The target is a DUF4468 domain-containing protein from Hymenobacter.

Target sequence: MNKLLFALALLYTAPVAQAQAQPAKATAKSSALPVDPDTGLVAYTGVVEVPGALQAHLYTRAAAWVAEHYPAATSAVQDKETGKLIVQGTAYPRAPAGFASSVTYTLSLYVKEGKYKYDFTGFRHEAKAGDDVGLGAFENEKVGNALTRDVLQKPWNGIRAETAAQVQRLIVSLAAAMNGAKDKSDF

Starting antibody Fv, with VH and VL each numbered sequentially: VH: EVQLLESGGGLVQPGGSLRLSCAASGFTFSSNAMSWVRQAPGKGLEWVSAINANGGNTYYADSVKGRFTISRDNSKNTLYLQMNSLRAEDTAVYYCAKGGITSPSLDFWGQGTLVTVSS VL: DIVMTQSPDSLAVSLGERATINCKSSQSLLNSNVEKNALAWYQQKPGQPPKLLIYWASKRASGVPDRFSGSGSGTDFTLTISSLQAEDVAVYYCQQVLSLPATFGQGTKVEIK

Structure prediction before any mutation:
Amino acid sequence: MNKLLFALALLYTAPVAQAQAQPAKATAKSSALPVDPDTGLVAYTGVVEVPGALQAHLYTRAAAWVAEHYPAATSAVQDKETGKLIVQGTAYPRAPAGFASSVTYTLSLYVKEGKYKYDFTGFRHEAKAGDDVGLGAFENEKVGNALTRDVLQKPWNGIRAETAAQVQRLIVSLAAAMNGAKDKSDF
Amino acid sequence: EVQLLESGGGLVQPGGSLRLSCAASGFTFSSNAMSWVRQAPGKGLEWVSAINANGGNTYYADSVKGRFTISRDNSKNTLYLQMNSLRAEDTAVYYCAKGGITSPSLDFWGQGTLVTVSS
Amino acid sequence: DIVMTQSPDSLAVSLGERATINCKSSQSLLNSNVEKNALAWYQQKPGQPPKLLIYWASKRASGVPDRFSGSGSGTDFTLTISSLQAEDVAVYYCQQVLSLPATFGQGTKVEIK
């Protein structure tokens, strides 16, 4: 029953094992992130079947999961009628001193009878306050110029890889919630 | 406190050679790109050369390519500029300058060392 | 090479008044990866080395007084000293740091009127 959910989550992105890549060799070639071919932007997206689930039930599970994982979200769209949830999220990858430790993104959830779609997009590493540096959009695989790349590239690759790993864990956690594993007793 | 101390300037004849040194302290030298910038008497600033933190990439202004060599010894916290085939137009104060880790701007400068190329 | 042109070449301003220095680049200085302009401003007082004032076009370096501000984008940049002090008498340089060679403007001398 949950094999499709595992397979979709596992097939969607580069494996977490690439995050342990050797700095000099692996940073150039093994750190690619999934890209939507139509937009050219980094995206973690999928459509997950939940056979027999009503749209209203899926929406309730998604809203509860969003409230749990994004309690401070300020620009959420929550439209029960259309089954639409949009929230601004923040990941906190490990970062070396002098680098911001926050990555912002948009999560879009769309629920329908028997299925839902998730879409994590708009990943940006930005400093919000202070003098820490933000390195910008995740679409940029190389950072810095020829003078600064040897210092910046390894931190950048690490930030992107850790964020990807955190997003993958969120995708798995969402799948568990949408199947109603722990919270179904109240339905 | 960041400190950069240039040395090795002096008077040299055209066609001669000098080696400038820049002793660095107060920061992790091996984490910063370094530059040489010169200023002819009464003139503005001219970027001369830069080297990345690990020393693997070096860059030169066209006016000095083939004649000057930038290098660094990260174990000694020292930046170098080897200047060969010196010309009168190379007469300037030579500044050692530190790049930032996250910004390519030159955030700290030494006091400079004067190089005079004259017959 | 990116050419940097400052104006004016010299500027006389009364104490407490505003000084405005312009810097124009031959190409856009926008670093699209970080969405910031790779432009720095330096102050050089007589007999001293240059000192960084502004980086990323508008960020003040540590210890730089609030009266110094940078603005502009693309090819047009401005350094503003909101209330000129006696110790601000200096030559001011802009520098592009987008690409090598990292070229400087010719400098603007600021004097007390």

Nothing here was measured in a lab: the structures are predictions, and each effect was judged by computer from the modelled interface.

The first round combined VH N52Y with VL N33T and ranked far lower than the starting design, which remained the baseline. VH N52, in CDR-H2, had rested against target L147 and hydrogen-bonded to target D150, while VL N33, in CDR-L1, lay against target N140. The variant had no reliable pose, so any lost hydrogen bond or crowding by tyrosine could only be inferred.

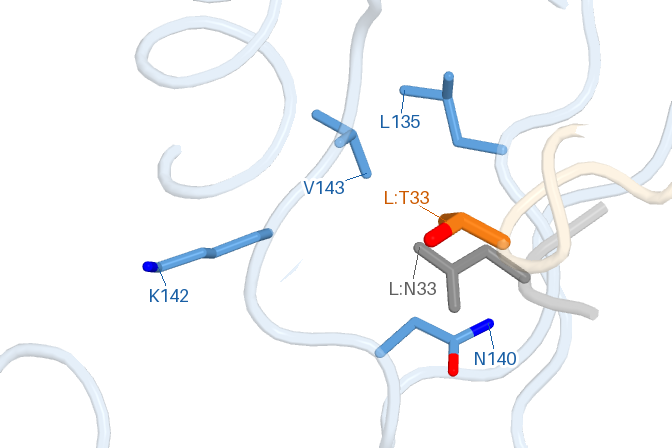
VL N33T near target L135, N140, K142 and V143, with the old side chain gray, the new one orange and target residues blue. Each close-up shows one of several predicted models, with close polar atoms joined by dashes; only those that persist from model to model count as bonds in the text.

Round 2 tried VH S31W, A33V and I101D with VL V34F, a set predicted to be very damaging. VH A33 had sat against target L147, and the others had only grazed the surface. No trustworthy pose emerged, but a charge at VH 101 seemed a poor match for the nearby hydrophobic target V151 and L152.

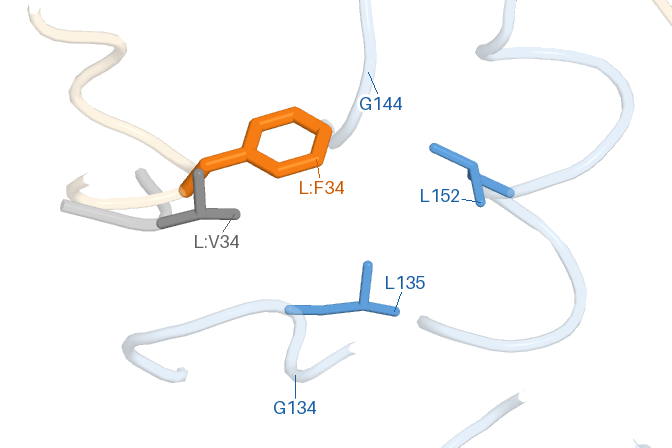
VL V34F laid onto the baseline pose, near target G134, L135, G144 and L152.

In round 3, VH S31Y and A53R with VL E35W and K59H were predicted to destabilize the complex severely. In the baseline, the backbone of VH A53 hydrogen-bonded to target D150, and VL E35 formed a salt bridge with target R124. The variant could not be placed with confidence, leaving the cause open.

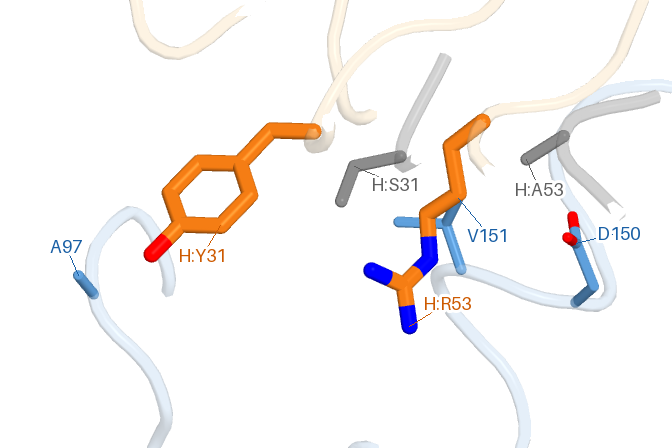
VH A53R and S31Y near target A97, D150 and V151.

Round 4, with VH I101V and T102K plus VL N33D and E35Q, ranked far lower. VH T102, in CDR-H3, had leaned on target F99 and V133, a greasy patch that might suit lysine poorly. Without a dependable pose, this remained a guess.

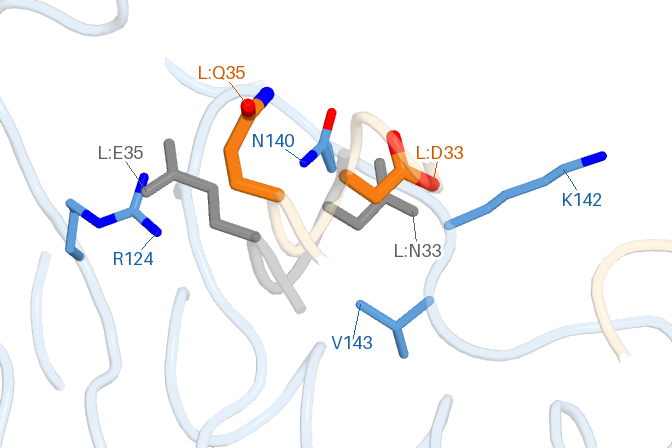
VL N33D and E35Q near target R124, N140, K142 and V143.

VH S31W and A50L with VL N33K and V34S made round 5, which was expected to be a weaker binder. The pose changed. Where serine had only brushed target V151, VH W31 spread over target G98, F99, V133, V151 and L152, and VH L50 still met target L147. Neither edited VL residue held a steady contact, however, and the tryptophan's broad footprint did not make up for the other changes.

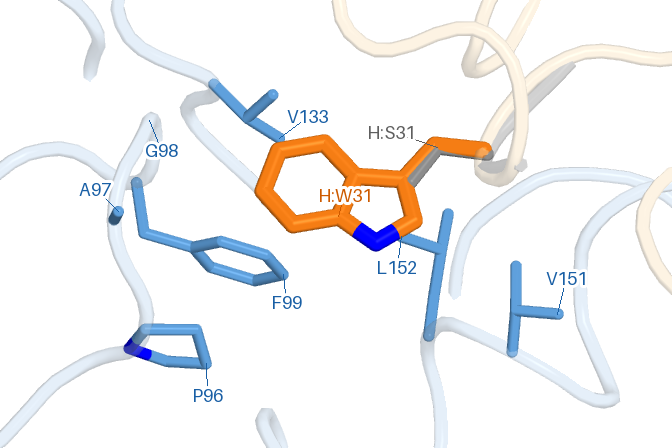
VH S31W, with the old binder laid onto the new pose, near target G98, F99, V133, V151 and L152.

Round 6 paired VH A50E with VL N33K and was predicted to be highly damaging. No convincing pose was found. VH A50 had touched target L147, and burying a carboxylate against leucine would plausibly be costly, though the lysine could also have contributed.

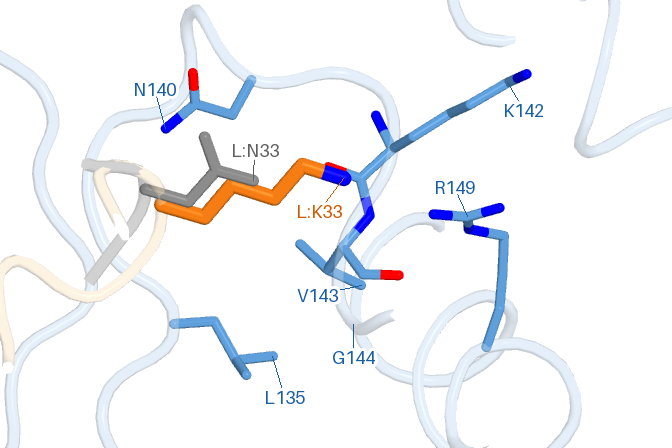
VL N33K laid onto the baseline pose, near target N140, K142, G144 and R149.

For round 7, VH A53V and VL N33D ranked far below the baseline. The pose was again uncertain. Valine retains the backbone group that had bonded to target D150, so any harm at VH 53 more likely came from added bulk.

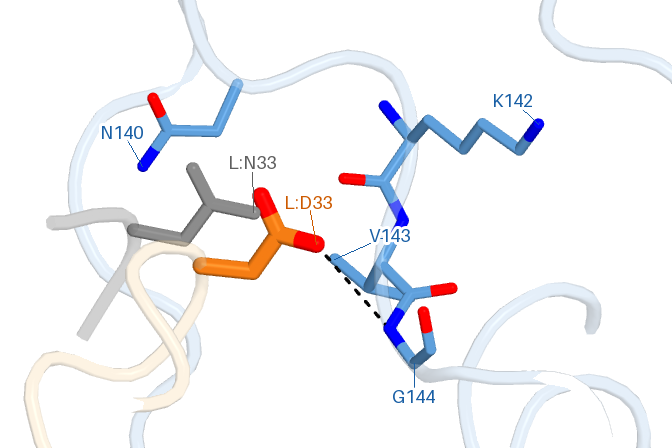
VL N33D near target N140, K142, V143 and G144.

VH A33F and N52K, in round 8, were predicted to destabilize the complex. The phenylalanine reached target T148 as well as L147. The lysine touched target D150 but lost the asparagine's hydrogen bond and its contact with target L147, and VH N54 stopped packing against target D150. An opposite charge was apparently no substitute for a well-placed amide.

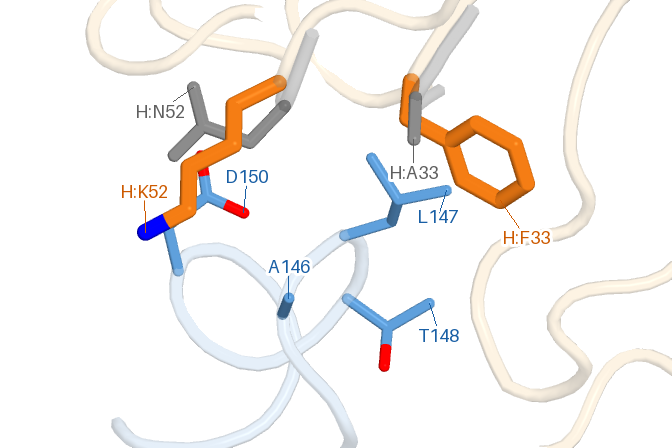
VH N52K and A33F near target A146, L147, T148 and D150.

Round 9 made VH N54G and N57E, which were predicted to be tolerated, ranking about level. VH G54 kept only a backbone hydrogen bond to target D150, and VH A53 lost its own. VH E57 skimmed target A146 just as asparagine had. The lost interactions seemed dispensable here, but with no gain the baseline stayed.

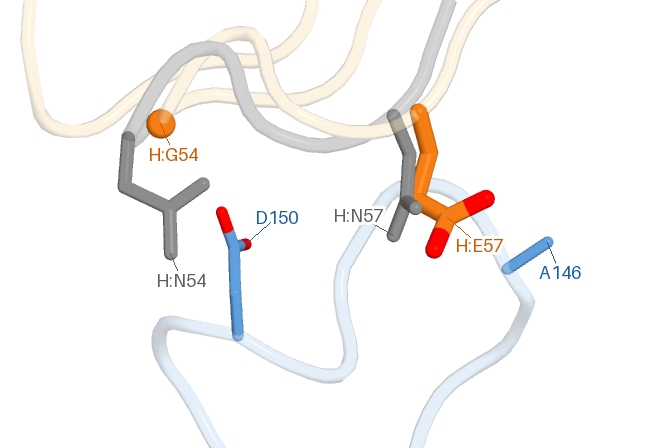
VH N54G and N57E near target A146 and D150.

Round 10 brought VH A33I, A50D and N52S with VL V34I, and ranked lower. VH I33 added contact with target T148, and VL I34 settled more firmly on target G134 and L135. But VH D50 put a charge against target L147, and the shorter VH S52 no longer reached target D150. Either could have outweighed the extra packing.

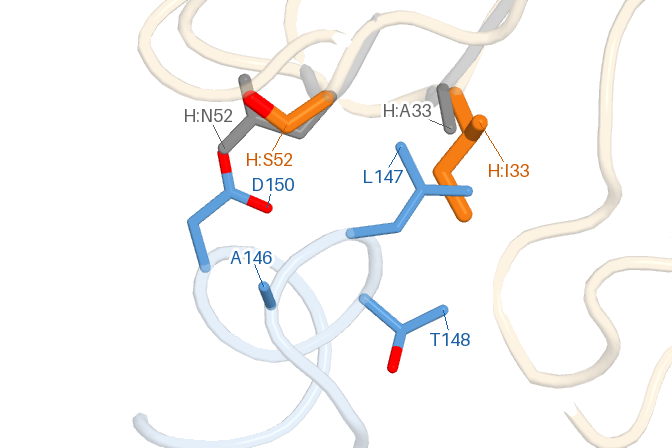
VH N52S and A33I, with the old binder laid onto the new pose, near target A146, L147, T148 and D150.

With VH A53M and Y59L plus VL K59R, round 11 was expected to be a much weaker binder. VH Y59 had covered target A146 and L147, and the variant gave no credible pose. Arginine, valine and methionine at VH 53 had now all accompanied steep drops, hinting at little room beside target D150.

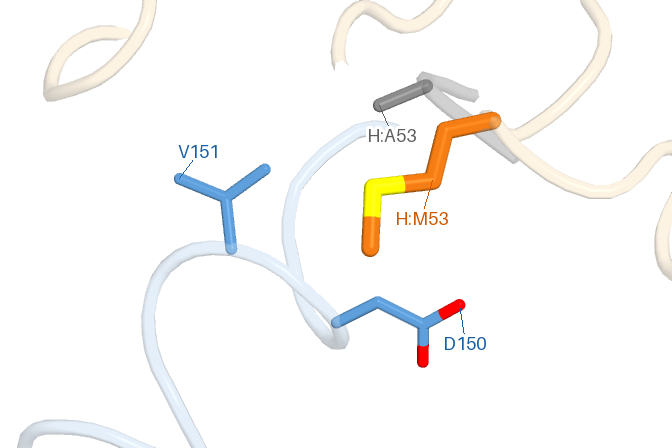
VH A53M near target D150 and V151.

In round 12, VH S31K and VL N33Q ranked higher and became the baseline. The lysine only brushed target V151, like the serine before it. The glutamine traded packing on target N140 for a hydrogen bond to the backbone of target G144. Its longer reach offered a plausible explanation, although the edits were not tested separately.

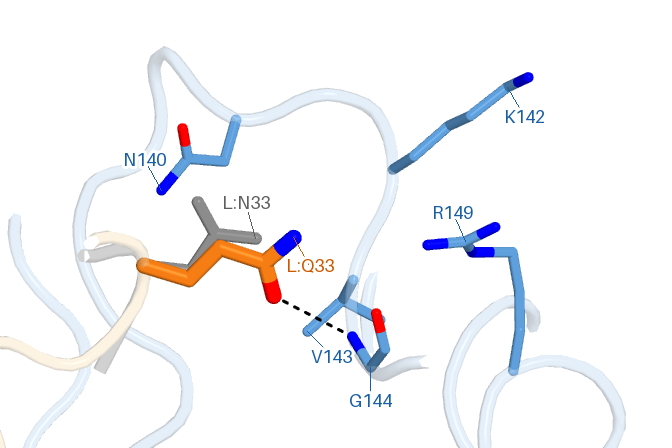
VL N33Q near target N140, K142, V143, G144 and R149.

Round 13 tested VH N52T and Y59W with VL K59N, which were predicted to be damaging and were dropped. VH W59 kept the tyrosine's contacts, and VL Q33 gained packing on target N140, but VL N59 lost the lysine's contact with target D132. VH T52 held target L147 without bonding to target D150, adding to the case for asparagine.

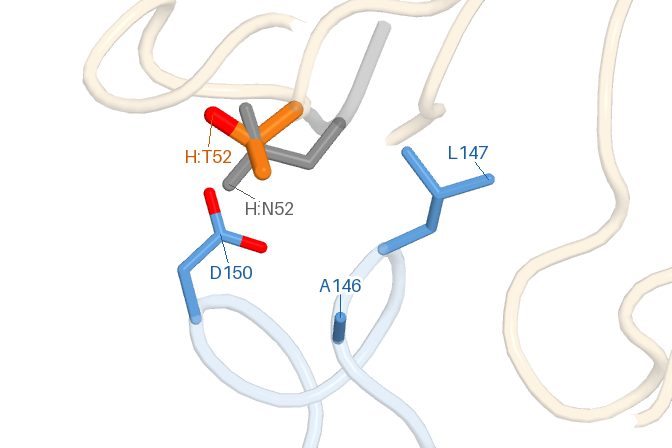
VH N52T near target A146, L147 and D150.

VH N57Y and T102V with VL E35R, in round 14, were predicted to stabilize the complex and were carried forward. VH Y57 lay across target A146 and L147, taking over from VH Y59. VH V102 extended the threonine's contact with target F99 to G98 and V133, as suits a nonpolar side chain. VL R35 swapped the salt bridge with target R124 for one with target E126, while packing against R124 despite their like charges. VL V34 lost its hold on target L135. Any of the edits could have driven the gain.

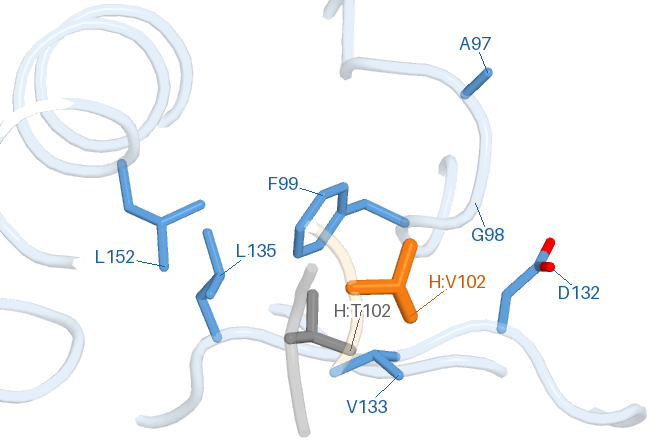
VH T102V near target G98, F99, V133, L135 and L152.

Round 15, comprising VH K31R and Y57I with VL S32T, ranked lower and was discarded. VH R31 still only grazed target V151, and VL T32 lost a faint contact with target R124. VH I57 scarcely reached target A146, and VH V102 slipped off target G98. Although VH Y59 and VL V34 regained their contacts, the result suggested that the broad ring at VH 57 had been useful.

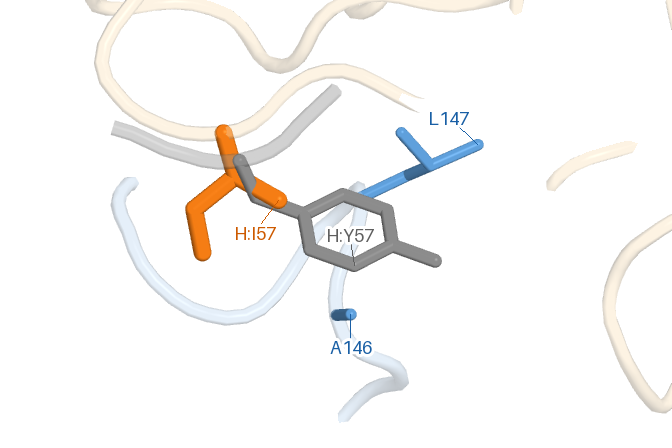
VH Y57I near target A146 and L147.

Round 16 combined VH Y59V, P104T and S105A with VL K36E, was predicted to be advantageous, and became the baseline. VH 59 and 105 had no steady contact before or after. VH T104 lightly touched target T148 as well as N145, and VL E36 gave up the lysine's contact with target V133. Elsewhere, VH I101 packed against target V151 and L152 and VL V34 returned to target L135, while VL Q33 left target V143. The edited residues' own contacts did not explain the gain, which may have come from the loops resettling.

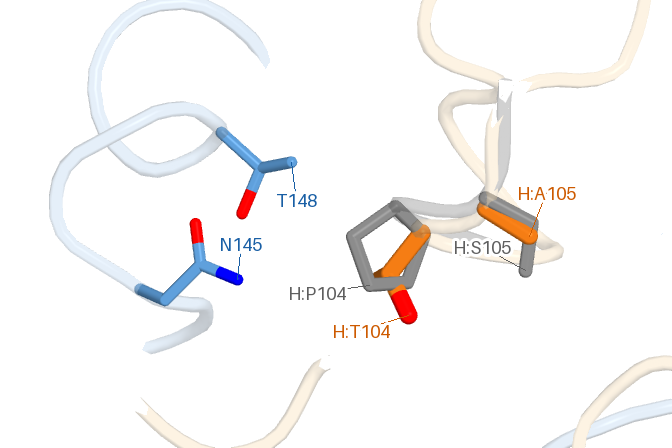
VH P104T and S105A near target N145 and T148.

The round 16 design was the best overall, ranking far higher than the start with a confidently predicted interface. It carried VH S31K, N57Y, Y59V, T102V, P104T and S105A, and VL N33Q, E35R and K36E.

Final sequence: VH: EVQLLESGGGLVQPGGSLRLSCAASGFTFSKNAMSWVRQAPGKGLEWVSAINANGGYTVYADSVKGRFTISRDNSKNTLYLQMNSLRAEDTAVYYCAKGGIVSTALDFWGQGTLVTVSS VL: DIVMTQSPDSLAVSLGERATINCKSSQSLLNSQVRENALAWYQQKPGQPPKLLIYWASKRASGVPDRFSGSGSGTDFTLTISSLQAEDVAVYYCQQVLSLPATFGQGTKVEIK

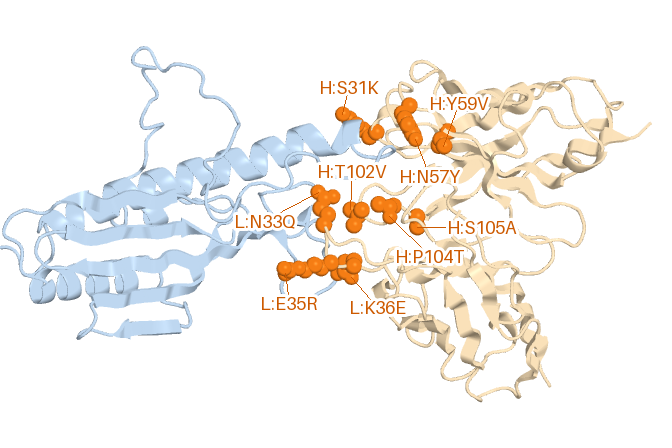
The whole final complex, with the target pale blue, the binder pale orange and side chains that differ from the start as orange spheres.

On this target, the predictions favored enclosing L147 with small alanines at VH 33 and 50, a tyrosine at VH 57 and VL L100. Beside it, they favored VH N52 hydrogen-bonding to target D150, with VH 53 kept small. The side chain of VH N54 appeared less important.

The hydrophobic patch of target F99, V133, V151 and L152 suited aliphatic residues at VH 101 and 102, with VL W56 and K59 also resting on target V133. In CDR-L1, the favored arrangement had VL Q33 bonding to the backbone of the target loop around K142, VL V34 on target L135, and VL R35 pairing with target E126.

The predictions argued against replacing VH N52, enlarging VH 33, 50 or 53, and placing charges at VH 50, 101 or 102. Since every round changed several residues at once, these preferences remain inferences from recurring patterns and modelled contacts.